Side-chain changes in an antibody Fv modelled against a Chryseobacterium transposase IS200-like domain-containing protein

The target was a transposase IS200-like domain-containing protein from Chryseobacterium: MKKNIYPLEAECFYHIFNRGINSQKIFFNDRNYHYFIKLMESKLSSVVNIYAYCLLQNHFHILVKIKSEKEIRLIFPHKDTIEVSKIISQQFSNMFSSYTQAINKQLRKNRKII

The starting Fv, numbered sequentially along each chain, was: VH: EVQLVQSGAEVKKPGASVKVSCKASGYTFTKHVIYWVRQAPGQGLEWIGEIYPRSGGTNFNEKFKSRATLTVDTSTSTAYLELSSLRSEDTAVYYCAREGLPDYWGQGTLVTVSS VL: DIQMTQSPSSLSASVGDRVTITCKASQNIVNLRAWFQQKPGKAPKGLIRSIDTLASGVPSRFSGSGSGTDFTLTISSLQPEDFATYYCQQEDALTTTFGQGTKVEIK

A model of the two together, with the target as the first chain:
């Protein structure tokens, strides 16, 4: 049985949110919120226009419209053999991975002090 | 068009303070991080710190944390770096930059510390 | 914290050459935030963001790649206007780190 994964398509609107979190915090302080916003600008804005976002202590909601294929090809001119949908999903993956690694480093540092 | 215009060159004596301004235009000032970088003559780029204009929150390079103050005035869309207890090794060009897609940089402010 | 070491510290090349500049992190990073170009007497200019994202108005002869600890900036065909010093930049949630720079000289 094949799992259906819907690719993020150019010029479509998407509501991106965190699911299935068992009430664990995503944001522990103001710097965490600011870093997440920083990553949205640096990682996502290359492939989306961000229309709205809501960052809550234990989940988030982001409303985006994916940029046109033409725009994405101009931004990533050396990825001409890679499907645009994969370029898009990689930017989201890179953002969330970057945030997760930063938070994990922060939590290890705090536990070491305690 | 996004622009960051910095205050003019400063000459200071050791032990003094300097305050560099960075006036932003062409975008919504509160939506983007401002960071500060310096470059001593013939040297590379050194990050000083950053400020989030929406909250006033800051992060610093530990090297500068005890001597640097970052502030903003949202009514004038201006960011400020103040560096105290100046030494000769603080002689550098000081840049402000707006984080984003893309980054925009101010023209730089030369601060010379000499007796 | 993470240190970024660039190599080479300087190089000379001819117009048309392929130039590769490397940036090595002291530990694994998911993302190299940016590559900057700086000409003498000028503010830095962003070339590449997030390892491989080309900034607006930057010629496609510039490209970025890498993962883990090893990242590269490549100029596929060096032009006279590419004489400059190049810096990589990493950031985490609290701090940012620049490499020490690579000076590119045109023969």
């Amino acid at each position: 049985m094949k799992k259906n994964i819907y690719p993020l398509e150019a010029e479509c609107f998407y509501h991106i949110f965190n699911r299935g979190i068992n009430s664990q915090k995503i944001f522990f302080n103001d710097r965490n919120y600011h870093y997440f916003i920083k990553l949205m600008e640096s990682k996502l804005s290359s492939v989306v226009n961000i229309y709205a976002y809501c960052l809550l202590q234990n989940h988030f909601h982001i409303l985006v419209k994916i940029k046109s294929e033409k725009e994405i090809r101009l931004i990533f001119p050396h990825k001409d053999t890679i499907e645009v949908s994969k370029i898009i999903s990689q930017q989201f993956s890179n953002m969330f991975s970057s945030y997760t690694q930063a938070i994990n480093k922060q939590l290890r540092k705090n536990r070491k002090i305690i | 068009e996004v622009q960051l215009v910095q205050s003019g060159a400063e000459v200071k004596k050791p032990g003094a303070s300097v305050k560099v301004s960075c006036k932003a235009s062409g975008y919504t000032f509160t939506k983007h991080v401002i960071y500060w970088v310096r470059q001593a003559p013939g040297q590379g780029l050194e990050w000083i710190g950053e400020i989030y204009p929406r909250s006033g929150g800051t992060n610093f390079n530990e090297k500068f944390k005890s001597r640097a103050t970052l502030t903003v005035d949202t009514s004038t869309s201006t960011a400020y770096l103040e560096l105290s207890s100046l030494r000769s090794e603080d002689t550098a060009v000081y840049y402000c930059a707006r984080e984003g897609l893309p980054d925009y940089w101010g023209q730089g402010t030369l601060v010379t510390v000499s007796s | 914290d993470i240190q970024m070491t660039q190599s080479p510290s300087s190089l000379s090349a001819s117009v048309g050459d392929r130039v590769t500049i490397t940036c090595k992190a002291s530990q694994n990073i998911v993302n190299l935030r940016a590559w900057f170009q700086q000409k003498p007497g000028k503010a830095p200019k962003g070339l590449i963001r997030s390892i491989d994202t080309l900034a607006s108005g930057v010629p496609s002869r510039f490209s970025g790649s890498g993962s883990g600890t090893d990242f590269t900036l490549t100029i596929s065909s060096l032009q006279p206007e590419d004489f400059a010093t190049y810096y990589c930049q990493q950031e985490d949630a609290l701090t940012t780190t620049f490499g020490q720079g690579t000076k590119v000289e045109i023969k």

All structures and outcomes described here are computational predictions, and none has been checked by experiment.

The first mutant carried heavy-chain Y52N, replacing a CDR-H2 tyrosine that rested against target H34. Computed binding fell sharply relative to the starting design, the initial baseline. The complex could not be modelled reliably, perhaps because asparagine lacks the broad ring that lay against the histidine.

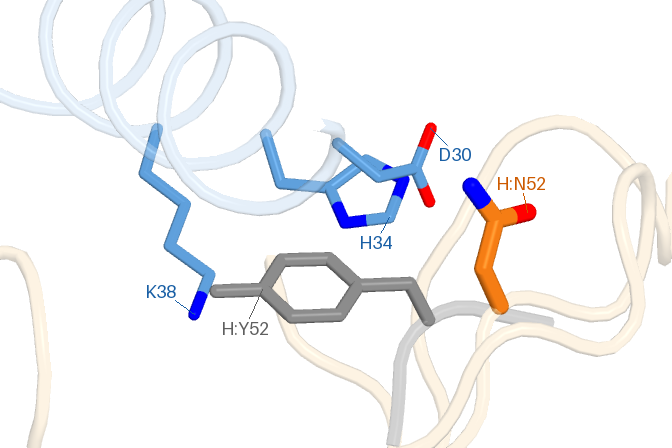
Heavy-chain Y52N near target D30, H34 and K38, with the old side chain gray, the new one orange and target residues blue. Throughout, dashed lines are the polar contacts of just the one model drawn; the description keeps to bonds found in a majority of the models.

Light-chain D92Y replaced a CDR-L3 aspartate that formed a salt bridge with target K105. Computed binding went down steeply. No dependable binding geometry emerged, and the loss of the charge facing the lysine was a plausible cause.

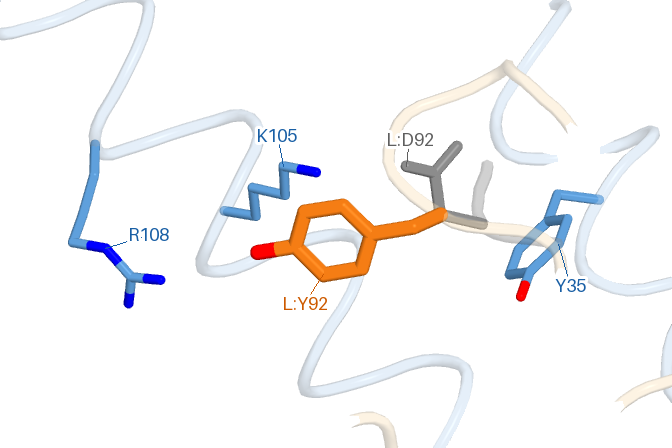
Light-chain D92Y, overlaid on the baseline pose, near target Y35, K105 and R108.

Heavy-chain G57Y added a side chain at a CDR-H2 position that had no lasting contact with the target. Computed binding went up, and this mutant became the baseline. The tyrosine lay against target D30, R31 and H34 and hydrogen-bonded to the R31 backbone, while heavy-chain Y52 gained a hydrogen bond to the H34 backbone. The ring probably covered helix surface that glycine had left bare.

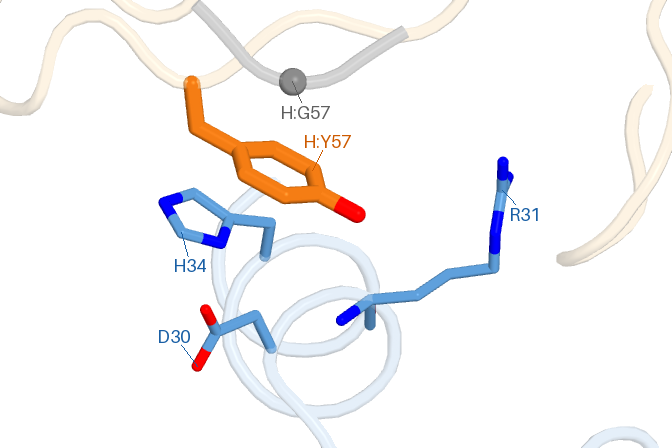
Heavy-chain G57Y with target D30, R31 and H34.

Heavy-chain Y57S exchanged that tyrosine, with its contacts to target D30, R31 and H34, for serine. Computed binding decreased. Serine only grazed D30, and heavy-chain Y52 and S55 lost their hydrogen bonds to H34. A hydroxyl apparently could not substitute for the ring's reach.

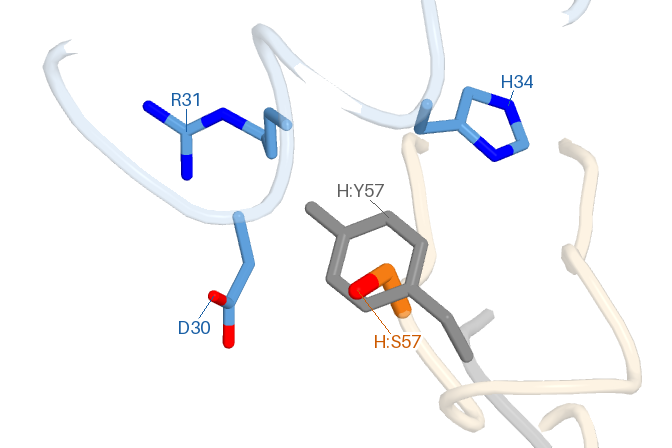
Heavy-chain Y57S with target D30, R31 and H34.

Heavy-chain Y52L and Y57L together replaced the tyrosines flanking target H34, the latter also touching D30 and R31. Computed binding went down. Both leucines still met H34, and L57 reached D30, but the R31 contact and the hydrogen bonds to the target backbone disappeared. Hydrophobic bulk alone seemed insufficient, although the two changes could not be separated.

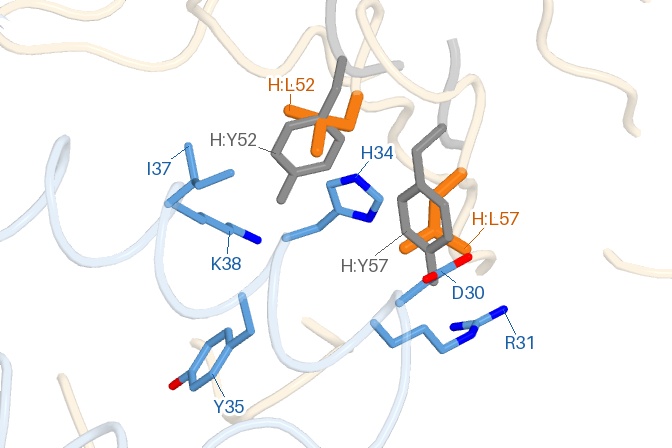
Heavy-chain Y52L and Y57L with target D30, R31, H34, Y35, I37 and K38.

Heavy-chain S55G removed a CDR-H2 hydroxyl that hydrogen-bonded to target H34. The mutant had lower computed binding than the baseline. Glycine made no persistent contact, suggesting that the serine's bond helped hold the loop against the histidine.

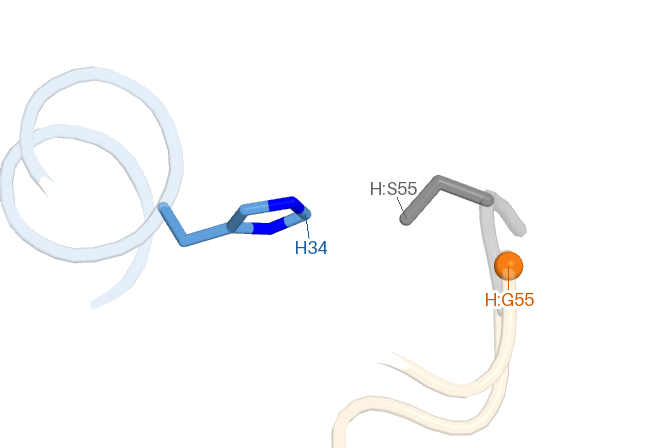
Heavy-chain S55G with target H34.

In heavy-chain N59W, tryptophan replaced an asparagine hydrogen-bonded to target R31. Computed binding declined. The indole leaned on R31 without that bond, and heavy-chain Y52 lost its bond to the H34 backbone. A compact polar partner probably suited the arginine better here.

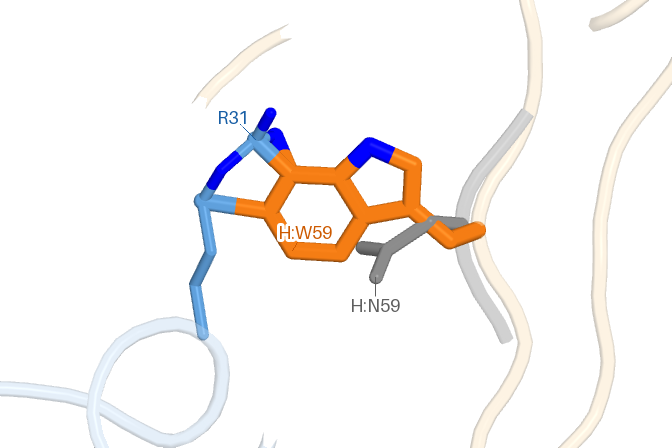
Heavy-chain N59W with target R31.

The next mutant combined heavy-chain Y52Q and Y57A, removing the rings that contacted target H34 and, from position 57, D30 and R31. Computed binding dropped sharply. The model found no reliable placement for the Fv, consistent with a need for aromatic surface here, though neither change was isolated.

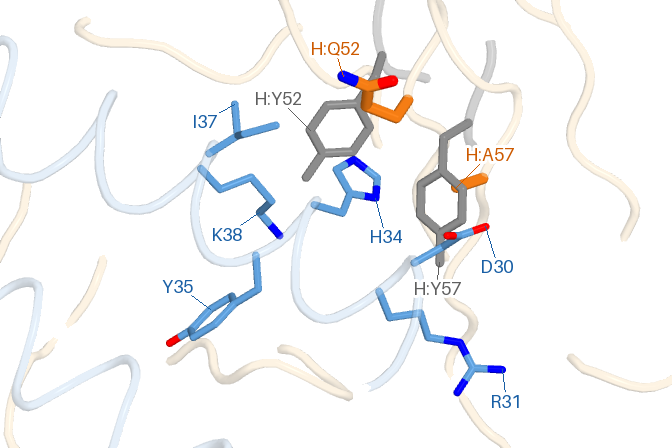
Heavy-chain Y52Q and Y57A with target D30, R31, H34, Y35, I37 and K38.

Heavy-chain S55L put leucine in place of the serine bonded to target H34. Computed binding went down by a wide margin, and the arrangement of the complex became uncertain. Like glycine, leucine has no side-chain hydrogen-bonding group, and its bulk may also have crowded the loop.

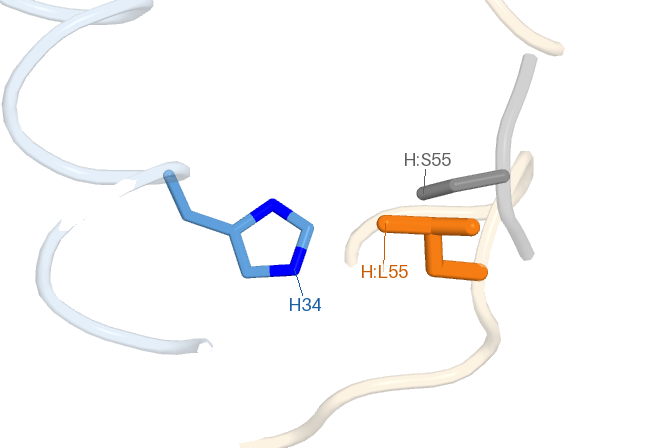
Heavy-chain S55L with target H34.

Light-chain V30H altered a CDR-L1 valine that sat against target S98 and Q101. Computed binding was reduced. Histidine touched and hydrogen-bonded to Q101 but no longer met S98, while heavy-chain Y57 gained a hydrogen bond to target R31. The new bonds may not have made up for the valine's close fit.

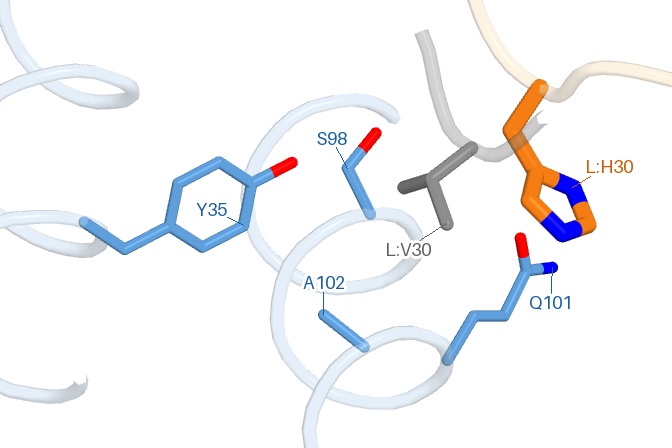
Light-chain V30H with target Y35, S98, Q101 and A102.

Light-chain D92E lengthened the acidic side chain paired with target K105. Computed binding stayed about level, and the baseline was retained. Glutamate kept the salt bridge, while contact with target Y35 passed from light-chain A93 to L94. Charge appeared to matter more than length.

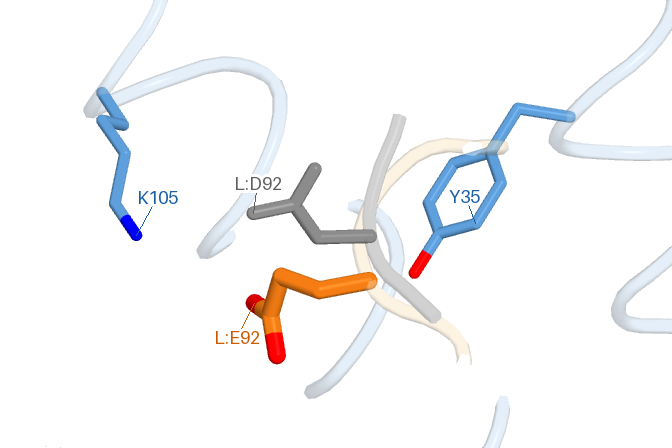
Light-chain D92E with target Y35 and K105.

Heavy-chain V33F enlarged a CDR-H1 residue that made no consistent target contact in the baseline. Computed binding rose, and the change was carried forward alongside G57Y. Phenylalanine settled against target H34 and K38, probably filling space beside the histidine ring and the lysine's hydrocarbon stem. Heavy-chain Y52 lost its bond to the H34 backbone, which therefore seemed dispensable.

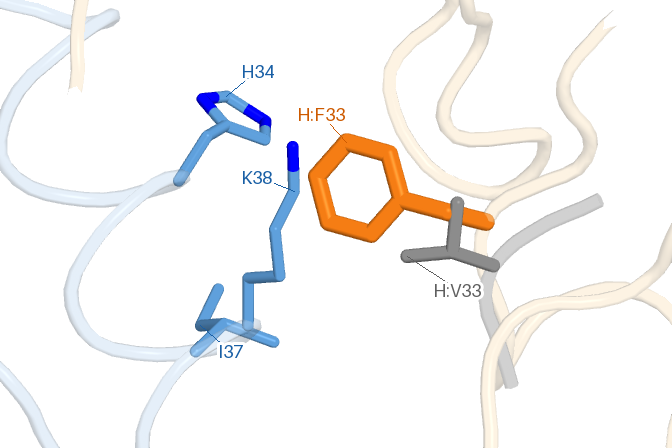
Heavy-chain V33F with target H34, I37 and K38.

Light-chain E91L and D92F replaced neighbouring CDR-L3 acids that formed salt bridges with target K38 and K105, respectively. There was a large fall in computed binding, and no trustworthy model of the complex resulted. Depriving these lysines of acidic partners was a likely cause, but the share due to each change was unknown.

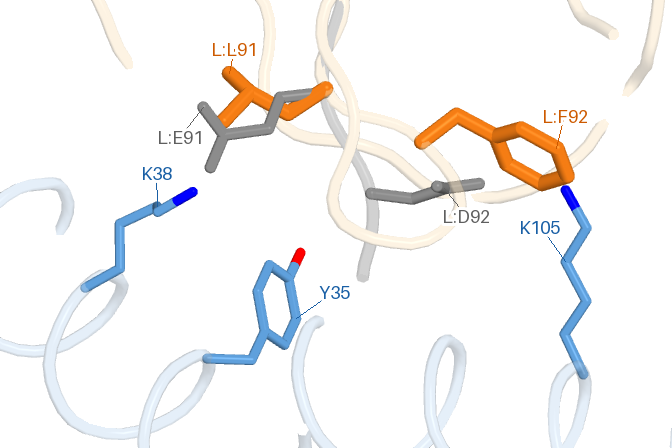
Light-chain E91L and D92F, overlaid on the baseline pose, near target Y35, K38 and K105.

Light-chain L94D introduced an acid where a CDR-L3 leucine touched target R31. Computed binding was essentially unchanged, so the baseline kept leucine. Aspartate formed a salt bridge with R31, whose benefit may have been offset by lost nonpolar contact and the cost of shedding water.

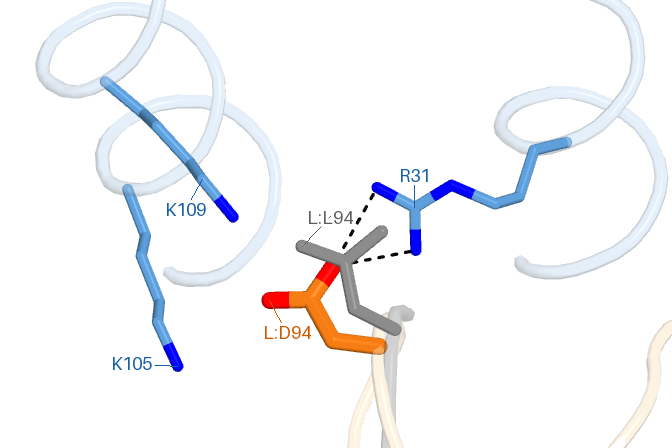
Light-chain L94D with target R31, K105 and K109.

Heavy-chain K31R exchanged a CDR-H1 lysine, which had no stable hold on the target, for arginine. Computed binding hardly moved, and the change was not adopted. The arginine hydrogen-bonded to the backbone of target I50, but such a bond from a flexible side chain probably added little.

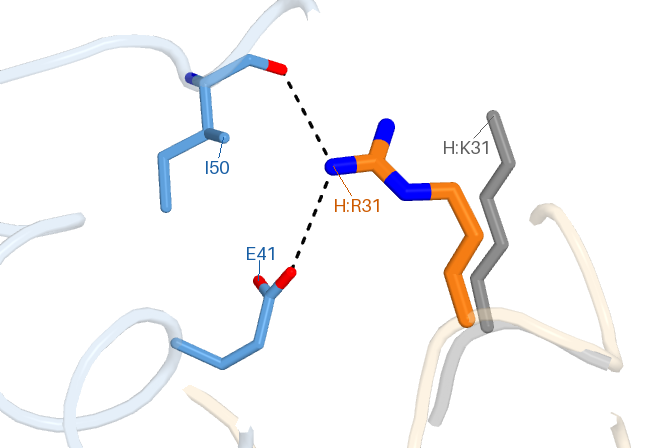
Heavy-chain K31R with target E41 and I50.

Heavy-chain F33Y was paired with light-chain D92Y; the old residues had contacted target H34 and K38, and K105, respectively. Computed binding went down. Heavy-chain Y33 hydrogen-bonded to the H34 backbone and still touched K38, whereas light-chain Y92 lay against K105 without a salt bridge. Elsewhere, heavy-chain E99 gained a salt bridge to K38, and CDR-L3 contacts with target R31 and Y35 shifted. The earlier D92Y result made the lost charge the likelier cause, leaving the effect of F33Y unresolved.

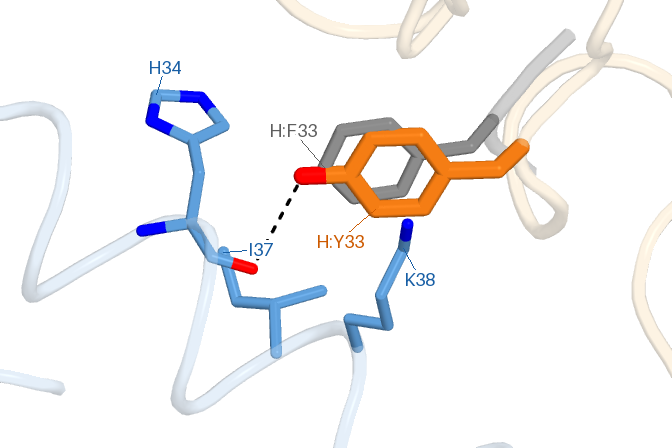
Heavy-chain F33Y with target H34, I37 and K38.

Light-chain L54S and A93M were made together. L54, in CDR-L2, touched target P77 and shared a backbone hydrogen bond with I75, while A93, in CDR-L3, touched target Y35. Computed binding increased, and both changes entered the baseline. Serine preserved the leucine's contacts. Methionine spread across target R31, N32, Y35, A102 and Q106, and its backbone hydrogen-bonded to R31. Heavy-chain H32 and N59 also gained hydrogen bonds to target E41 and R31, respectively. A flexible side chain fitting between helices offered a plausible explanation, but neither change was tried alone.

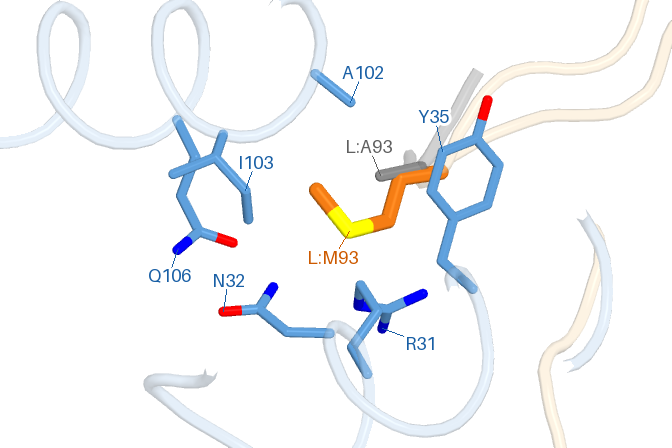
Light-chain A93M with target R31, N32, Y35, A102, I103 and Q106.

Heavy-chain Y57T substituted threonine for the tyrosine spanning target D30, R31 and H34. Computed binding went down markedly. Threonine reached only H34, and more distant contacts with target E41, I75 and Q106 were lost. As with serine, the side chain was probably too short to cover this patch.

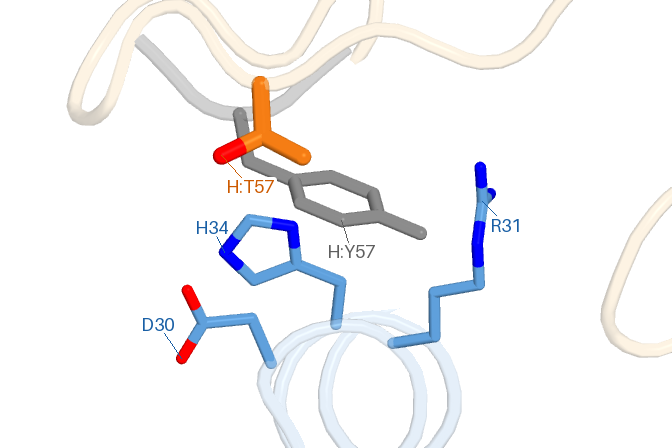
Heavy-chain Y57T with target D30, R31 and H34.

The best design overall carried heavy-chain V33F and G57Y with light-chain L54S and A93M. Its computed binding was far above that of the starting Fv, and its interface was modelled with moderate confidence. Its sequence was: VH: EVQLVQSGAEVKKPGASVKVSCKASGYTFTKHFIYWVRQAPGQGLEWIGEIYPRSGYTNFNEKFKSRATLTVDTSTSTAYLELSSLRSEDTAVYYCAREGLPDYWGQGTLVTVSS VL: DIQMTQSPSSLSASVGDRVTITCKASQNIVNLRAWFQQKPGKAPKGLIRSIDTSASGVPSRFSGSGSGTDFTLTISSLQPEDFATYYCQQEDMLTTTFGQGTKVEIK

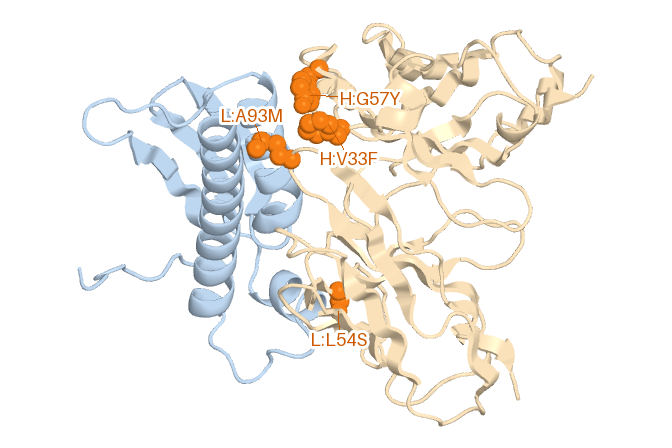
The whole final complex, with the target pale blue, the Fv pale orange and side chains that differ from the start shown as orange spheres.

Overall, the predictions favored aromatic cover for the target helix bearing D30, R31, H34 and K38, supplied by heavy-chain F33, Y52 and Y57. Between and beside these rings, they favored small hydrogen-bonding residues, with heavy-chain S55 facing H34 and N59 facing R31. In the light chain, they preferred valine to histidine at position 30 and supported M93, alongside S54, with the methionine reaching from target Y35 to A102 and Q106.

Acids were favored opposite the target's lysines. Heavy-chain E50 and light-chain E91 paired with K38, although neither was varied alone. Light-chain position 92 accepted aspartate or glutamate opposite K105, though that salt bridge was not evident in the final model. Light-chain CDR-L2 and nearby framework also held target I75 through K79, partly by backbone hydrogen bonds, a region that was little explored.

The predictions argued against shrinking the CDR-H2 tyrosines, replacing heavy-chain S55 with glycine or leucine, adding bulk at heavy-chain position 59, or trading the CDR-L3 acids for uncharged bulky residues. They gave little reward for an added hydrogen bond or salt bridge alone, and favored filling open surface while preserving the existing charge pairs.